Side-chain changes in a minibinder against a Hyphomonadaceae phosphatase

The starting design was an 87-residue helical minibinder, modelled with its first helix lying across the target, a TIGR01244 family phosphatase from Hyphomonadaceae. All structures and effects described here were computed, and none was measured.

Target sequence: MVHNFRKITDHFYAAPQIEPDEIDVAASEGFAAIIMNRPDGETPDQPATALIKDRADANQLPFVHIPITAPPQMSDVKATLEVLKAHEGEKVLAFCRSGTRSTTLWAYAVALDKAMPVNDILTAAMNGGYDLSPHRPALEALFAL

Starting design: QSESSSSYREKAEEFQTKLTVLSFFIPLYRKKGENESLREKIEKYYDEAKRLFEELESMKDDFSEEEFEFFRRDFERIAEAVKKALQ

Structure prediction before any mutation:
Amino acid sequence: MVHNFRKITDHFYAAPQIEPDEIDVAASEGFAAIIMNRPDGETPDQPATALIKDRADANQLPFVHIPITAPPQMSDVKATLEVLKAHEGEKVLAFCRSGTRSTTLWAYAVALDKAMPVNDILTAAMNGGYDLSPHRPALEALFAL
Amino acid sequence: QSESSSSYREKAEEFQTKLTVLSFFIPLYRKKGENESLREKIEKYYDEAKRLFEELESMKDDFSEEEFEFFRRDFERIAEAVKKALQ
């Protein structure tokens, strides 16, 4: 695959760090929104957030920055869920350094919404290459809310 | 400031996962009416998070000052939330 957009579900994909040119690819492949879960300046070789946002704006592609440097809070989970709901039936692409934080936030949002059983959430993440099994207790807690 | 995978990054991820799990047990504990089984899980996860934080403190030079301060701030915030929830 030329671009490492990992399918989690038909409507959610996760990726490691995305270069600005890859935003053009995301637009051409029909993604309706971009979520960035990586704080600006986390590593020296990271593209500036502004460059990625400018490229998304040039493609009229909604860009949402939900940076996580610590465990996500409920507000991060709810913000993620809002994006997913705003784009229901469409493809959303989220990225961080490796894609793990992005997939974790997706999993927590879906669990909170009760949109998928926890076992299905873990299976979907694994099919995209993300082992979220250590997060099962958090997913169960969110699902029980 | 390491870019490469190492045992200290794995330890940090374990710590962050424990804090995350713990932080979501608290609202569940309040919703279900305080029950002893969930109280015991909260106490267990808190003890584990504390142990992990102490391990991270012993390796703090492997992290940026800002990154380690986030670990401390988050641990202290969760510890206070646990204290309030179990009182």

Along binder helix 1, Thr17 met the target's Pro134 and His135, Leu19 met Pro71, and Thr20 lay against Pro72 and Tyr108. The binder's Val21 covered Pro137 and Ala138, Phe24 reached Met74, Val77, Tyr108 and Leu142, and Phe25 rested on Pro137 and Ala141. Farther along, its Pro27, Leu28 and Lys31 gathered around the target's Leu145, with Leu28 also touching Ala141 and Ala144 and Lys31 hydrogen bonding to the Leu145 backbone. Binder Arg9 lay near the like charge of target Arg97, and Phe70, in binder helix 3, touched target Thr69. Each variant was compared with the parent sequence, meaning the best design up to that point.

The predicted effect of P27I+F70R on binding was favorable. Binder Pro27 had touched the target's Leu145, whereas Ile27 reached Met74, and Arg70 replaced the nonpolar contact of Phe70 with a hydrogen bond to the backbone of target Thr69. Removing a proline may also have steadied helix 1, although the contributions of the two mutations could not be separated. Both were carried forward.

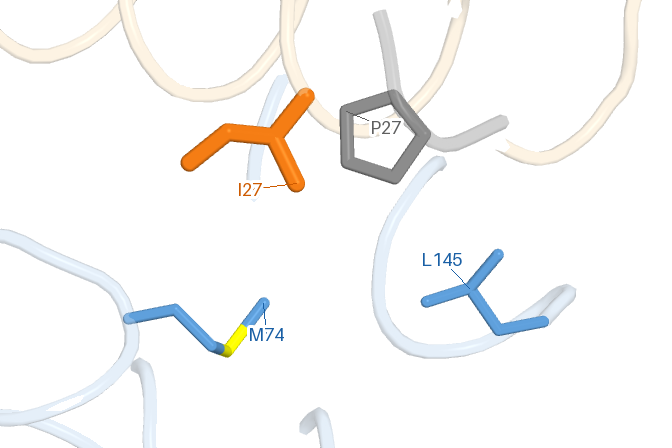
P27I is shown beside Met74 and Leu145, with the old side chain in gray, the new one in orange and target residues in blue. Dashes in these pictures mark polar contacts in a single prediction; the text goes by what most predictions agree on, which may be fewer bonds.

Once T17I+S23M went in, the parent sequence was predicted to be far outperformed as a binder. Ile17 kept the contacts of threonine with the target's Pro134 and His135, plausibly suiting those rings better with a hydrocarbon in place of a hydroxyl. Met23 only grazed target Pro72 and Gln73, where serine had grazed Pro72, and binder Gln16 gained a contact with Ala70. The pair entered the parent together.

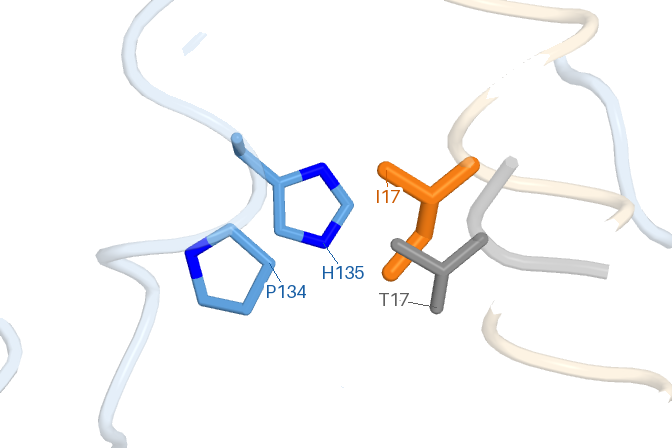
T17I is shown with target Pro134 and His135.

With T20I+V21M installed, the design was predicted to be a much inferior binder. Ile20 added the target's Pro71 to the Pro72 and Tyr108 already touched by threonine, while Met21, like valine, lay on Pro137 and Ala138. Either larger side chain may have crowded the interface, and neither was kept.

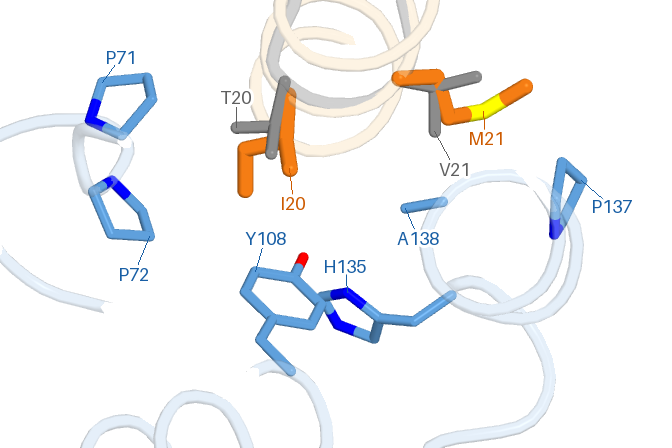
T20I+V21M is shown with target Pro71, Pro72, Tyr108, His135, Pro137 and Ala138.

The modelled effect of L28Q on binding was strongly detrimental. Near the end of binder helix 1, leucine had spanned the target's Ala141, Ala144 and Leu145, but glutamine reached only Leu145. Alanine methyl groups offer an amide no hydrogen bonding partner, so the loss of hydrophobic cover was the likely cause. Leu28 was retained.

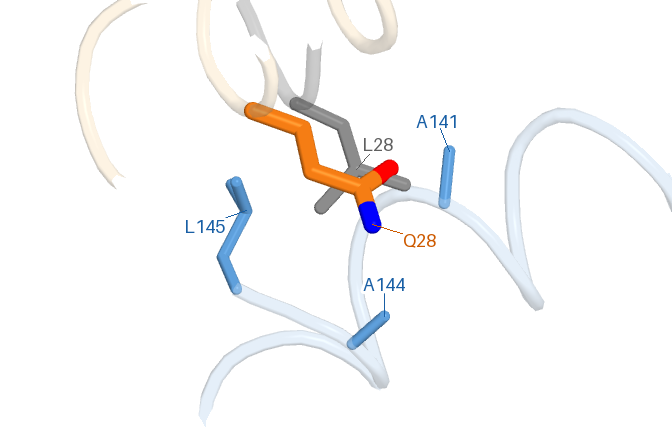
L28Q is shown with target Ala141, Ala144 and Leu145.

Against Q16A+I17F, the parent sequence was expected to remain by far the better binder. Ala16 still touched the target's Ala70, but Phe17 contacted only His135, giving up Pro134. The rigid ring may have fitted less well than isoleucine, although the shortening of residue 16 could also have mattered. The pair was discarded.

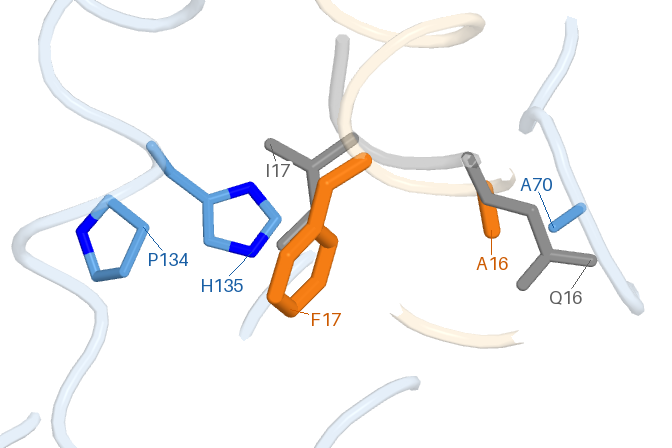
Q16A+I17F is shown with target Ala70, Pro134 and His135.

Carrying Q16M+L28N, the design was computed to be a far poorer binder. Residue 16 moved from the target's Ala70 to Pro71. Asn28 stayed against Leu145 and hydrogen bonded to the Ala141 backbone, but lost the nonpolar contacts with both alanines, while binder Phe25 left Pro137. The new hydrogen bond apparently could not make up for these changes, and the parent stood.

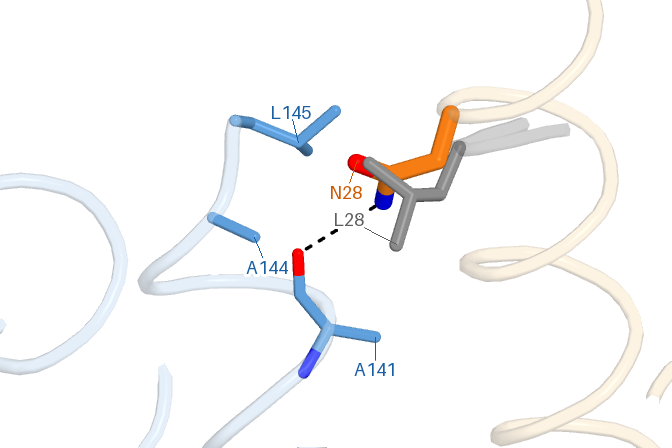
L28N is shown with target Ala141, Ala144 and Leu145.

The predicted effect of Q16D+I17N+T20M on binding was severely unfavorable. In the parent, these binder positions had touched the target's Ala70, its Pro134 and His135, and its Pro72 and Tyr108, respectively. The variant could not be placed reliably, so its contacts were unknown. Polar groups facing nonpolar surface and extra bulk at position 20 were both possible causes, and nothing was carried forward.

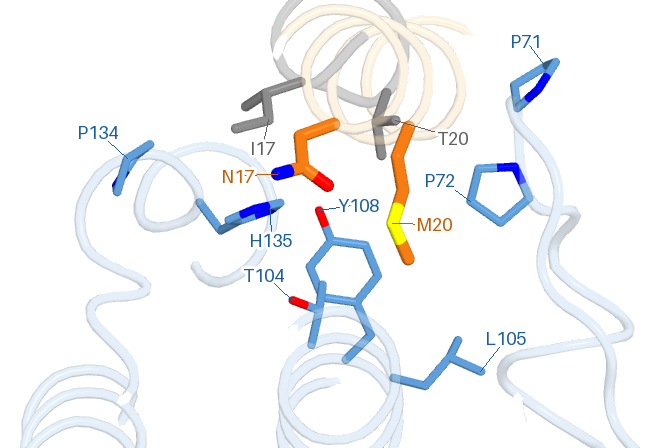
I17N+T20M is shown with target Pro71, Pro72, Thr104, Leu105, Tyr108, Pro134 and His135.

When L28F+K32P was introduced, the parent sequence kept a wide lead in predicted binding. Again no trustworthy arrangement of the complex emerged. Phenylalanine may have been too large for the site leucine had occupied on the target's Ala141, Ala144 and Leu145. Equally, proline may have disrupted binder helix 1 where Lys32 had brushed Ala144. Both mutations were dropped.

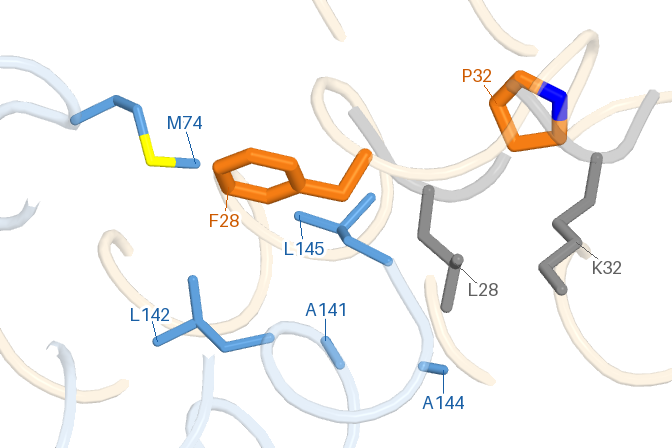
L28F+K32P, laid onto the earlier design's pose, is shown with target Met74, Ala141, Leu142, Ala144 and Leu145.

With I17R in place, the design was predicted to be an inferior binder. Arginine still lay against the target's Pro134 and His135, but binder Gln16 lost Ala70, Phe25 lost Pro137 and Leu28 lost Ala141. This suggested that the long, charged side chain disturbed the seating of the whole helix. Ile17 remained.

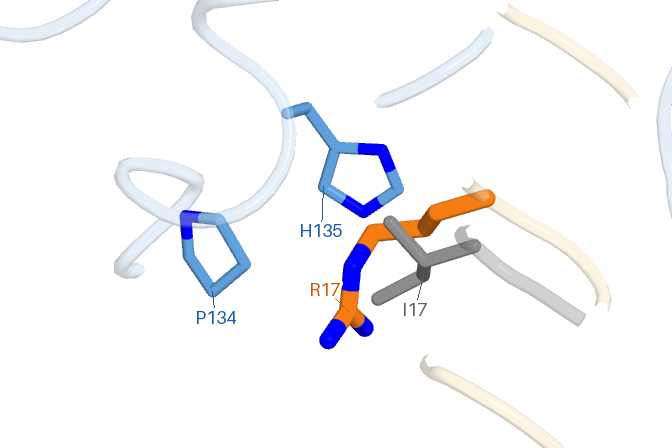
I17R is shown with target Pro134 and His135.

The computed effect of T20S on binding was favorable. Without the methyl group of threonine, binder residue 20 gave up the target's Pro72 but kept Tyr108, and neighboring Leu19 regained the Pro71 contact seen in the starting design. The smaller side chain may have let the helix settle against this proline-rich loop, consistent with the poorer showing of variants bearing isoleucine or methionine here. Ser20 joined the parent sequence.

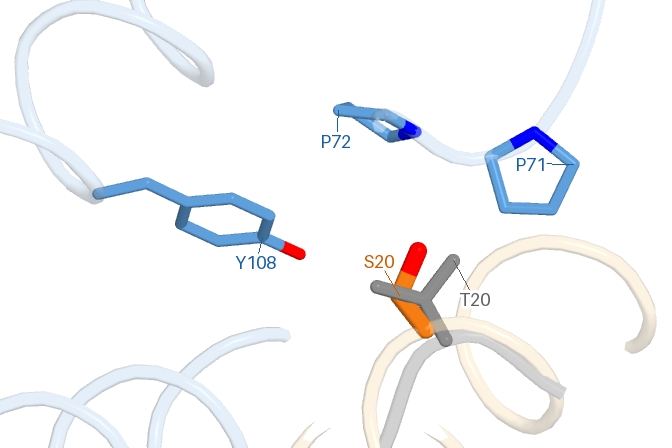
T20S is shown with target Pro71, Pro72 and Tyr108.

Set against Y45R, the parent sequence was expected to be the better binder. Tyr45, in binder helix 2, had only skimmed the target's Pro137, whereas arginine made fuller contact with it. The contacts therefore did not explain the loss, and tyrosine was kept.

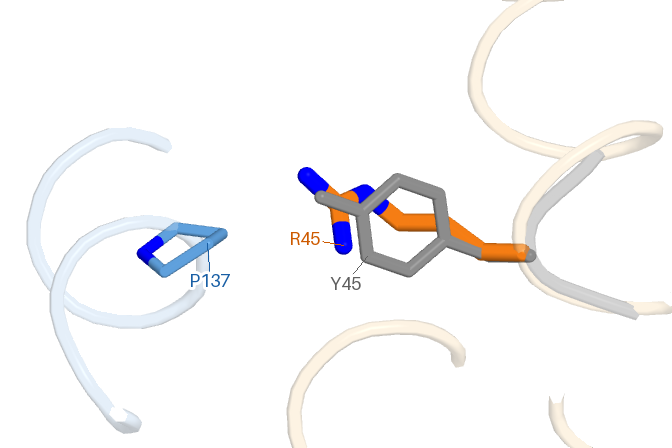
Y45R is shown with target Pro137.

With F24M+L28I installed, the design was modelled as a weaker binder. Met24 kept the target's Tyr108 and Leu142 but exchanged Met74 for Pro72 and Ala138, while Ile28 kept Ala141 and Leu145 but exchanged Ala144 for Leu142. The surrounding binder residues rearranged too: Met23, Lys32 and Asp74 found new contacts, while Val21 lost Pro137 and Ile27 lost Leu145. Both replacements were hydrophobic, suggesting that shape also mattered, and neither was adopted.

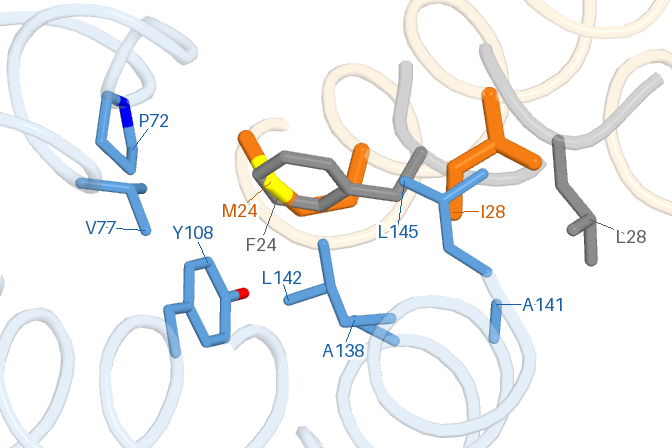
F24M+L28I is shown with target Pro72, Val77, Tyr108, Ala138, Ala141, Leu142 and Leu145.

The predicted effect of S20A+M23S on binding was detrimental. Where Ser20 had rested on the target's Tyr108, alanine only brushed that ring, Pro71 and Pro72. Met23 had by then settled against target Gln73, and serine there made no lasting contact. Trimming both side chains probably left this stretch of the interface underfilled, though the share of each was unknown. The parent was unchanged.

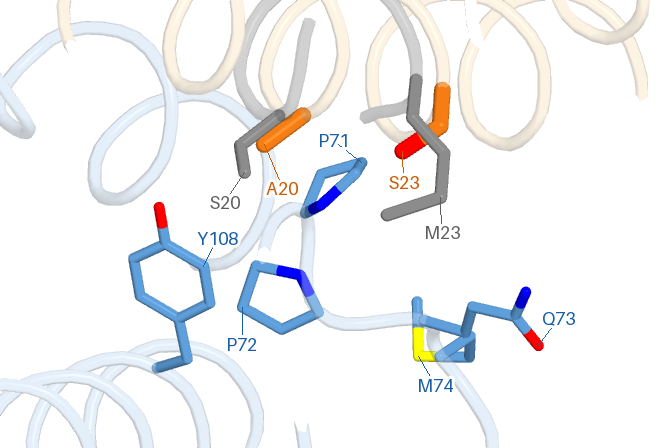
S20A+M23S is shown with target Pro71, Pro72, Gln73, Met74 and Tyr108.

Compared with F24Y+I27L+L28N, the parent sequence was predicted to be much the stronger binder. The variant had no dependable position on the target. Its mutations added polar groups at binder positions 24 and 28 and reshaped residue 27, which together had covered the target's nonpolar surface from Met74 to the Leu145 region. That may have undermined the hydrophobic patch, but no single mutation could be blamed, and all were rejected.

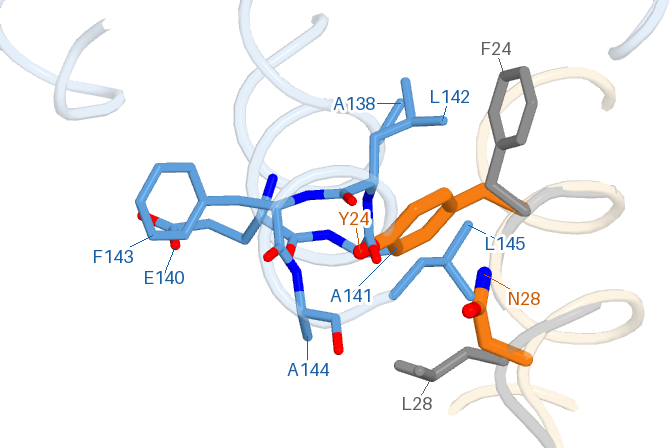
F24Y+L28N, laid onto the earlier design's pose, is shown with target Ala138 and the stretch from Glu140 to Leu145.

Bearing Q1M+I17L+S20M, the design was expected to be a far inferior binder. Binder residue 1 made no steady contact before or after, and Leu17 retained the target's Pro134 and His135. Met20 spread from Tyr108 onto Pro71 and Pro72, and binder Gln16 also reached Pro71. As earlier, a large residue 20 accompanied a poorer result despite touching more of the target, which suggested crowding without proving it. The variant was set aside.

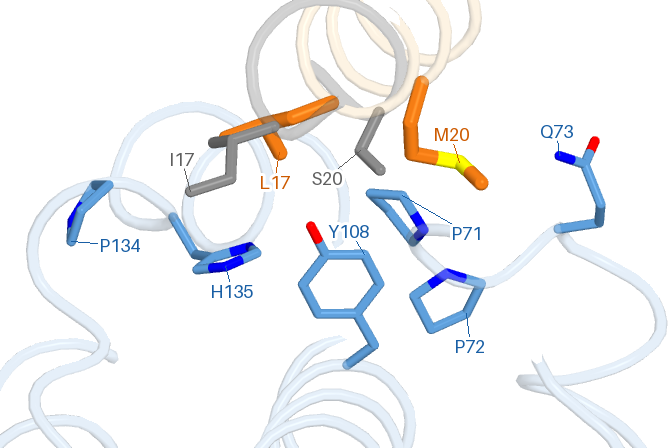
I17L+S20M is shown with target Pro71, Pro72, Gln73, Tyr108, Pro134 and His135.

The modelled effect of I27F+L28Q on binding was strongly detrimental. Phe27 touched the target's Met74 and Leu145, as isoleucine did in the parent, but Gln28 again lost Ala141 and Ala144. Because L28Q alone had caused a large predicted loss, the result said little about Phe27 except that it gave no rescue. Neither mutation was retained.

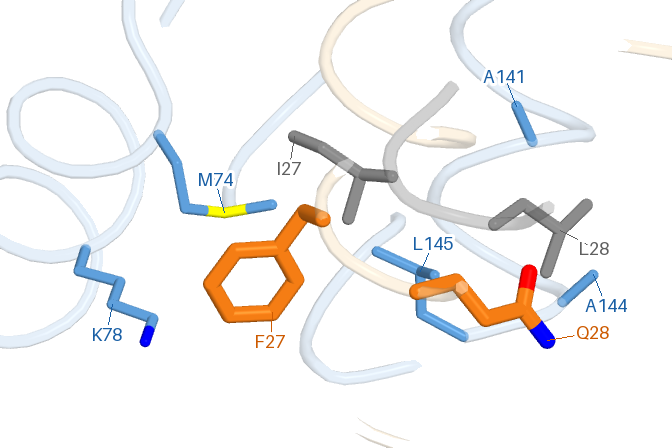
I27F+L28Q is shown with target Met74, Lys78, Ala141, Ala144 and Leu145.

When Q1S+F24Q was made, the parent sequence stayed far ahead in predicted binding. The variant could not be positioned with confidence. Binder Gln1 had no regular contact with the target, whereas Phe24 had bridged Met74, Tyr108 and Leu142, so replacing that ring with a polar amide was the more probable cause. The parent was kept.

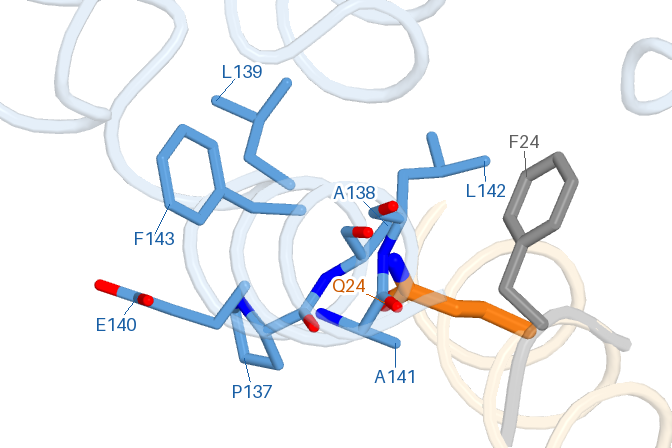
F24Q, laid onto the earlier design's pose, is shown with the target stretch from Pro137 to Phe143.

With F25Y installed, the design was predicted to be a roughly equivalent binder. Tyrosine kept the target's Ala141 but lost Pro137, while binder Phe24 picked up Ala138, a contact also seen in several weaker variants and thus no sign of improvement by itself. The site appeared to tolerate a hydroxyl without rewarding it, and Phe25 stayed.

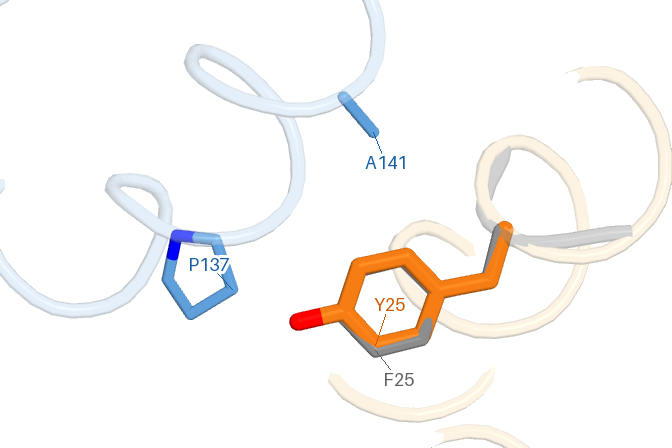
F25Y is shown with target Pro137 and Ala141.

The computed effect of E10R+I42V+V82A on binding was favorable. These positions, in binder helices 1, 2 and 3 respectively, had no steady contact with the target before or after mutation. The contacts thus offered no explanation, although altered charge or packing within the binder could have acted indirectly. All three were carried forward.

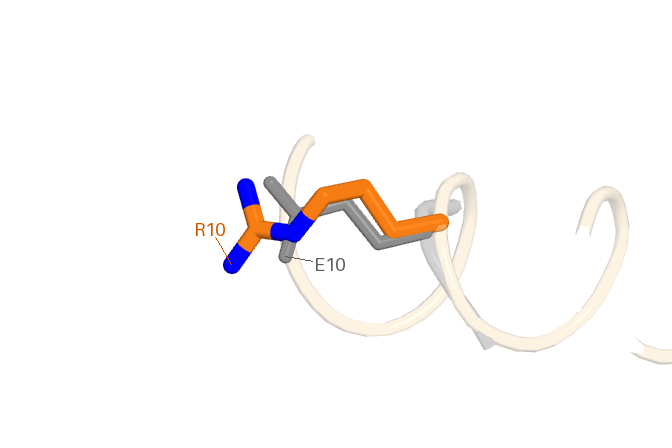
E10R is shown with no target residue close enough to be drawn.

This variant was the best overall, differing from the start by E10R+T17I+T20S+S23M+P27I+I42V+F70R+V82A. It was predicted to bind far better than the starting design, and its interface was modelled with confidence. Helix 1 supplied nearly all the contacts, joined by Asp74 of binder helix 3 against the target's Pro71. The earlier hydrogen bond from binder Arg70 was no longer among them.

Final design: QSESSSSYRRKAEEFQIKLSVLMFFIILYRKKGENESLREKVEKYYDEAKRLFEELESMKDDFSEEEFERFRRDFERIAEAAKKALQ

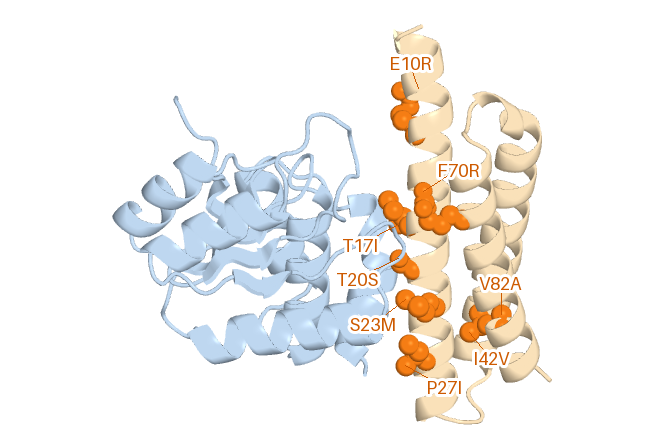
The whole final complex is shown with the target in pale blue, the binder in pale orange and side chains that differ from the start as orange spheres.

For this target, the predictions favored a helix presenting closely fitted, mostly nonpolar side chains. At its center, binder Phe24 lay against Met74, Tyr108 and Leu142, and Leu28 covered Ala141, Ala144 and Leu145. The best design also placed isoleucine at position 17 against Pro134 and His135, a small serine at 20 against Tyr108, and valine at 21 over Pro137 and Ala138. Binder Met23 met Gln73 and Ile27 met Met74 and Leu145, though each had arrived with another mutation. Position 25 accepted either phenylalanine or tyrosine, and binder Lys31 held a hydrogen bond to the Leu145 backbone.

The predictions argued most directly against glutamine at binder position 28 and arginine at 17 or 45. Evidence from combined mutations also discouraged bulk at position 20, polar groups at 24 and any departure from leucine at 28. They favored a side chain that fitted its site over one that simply touched more of the target.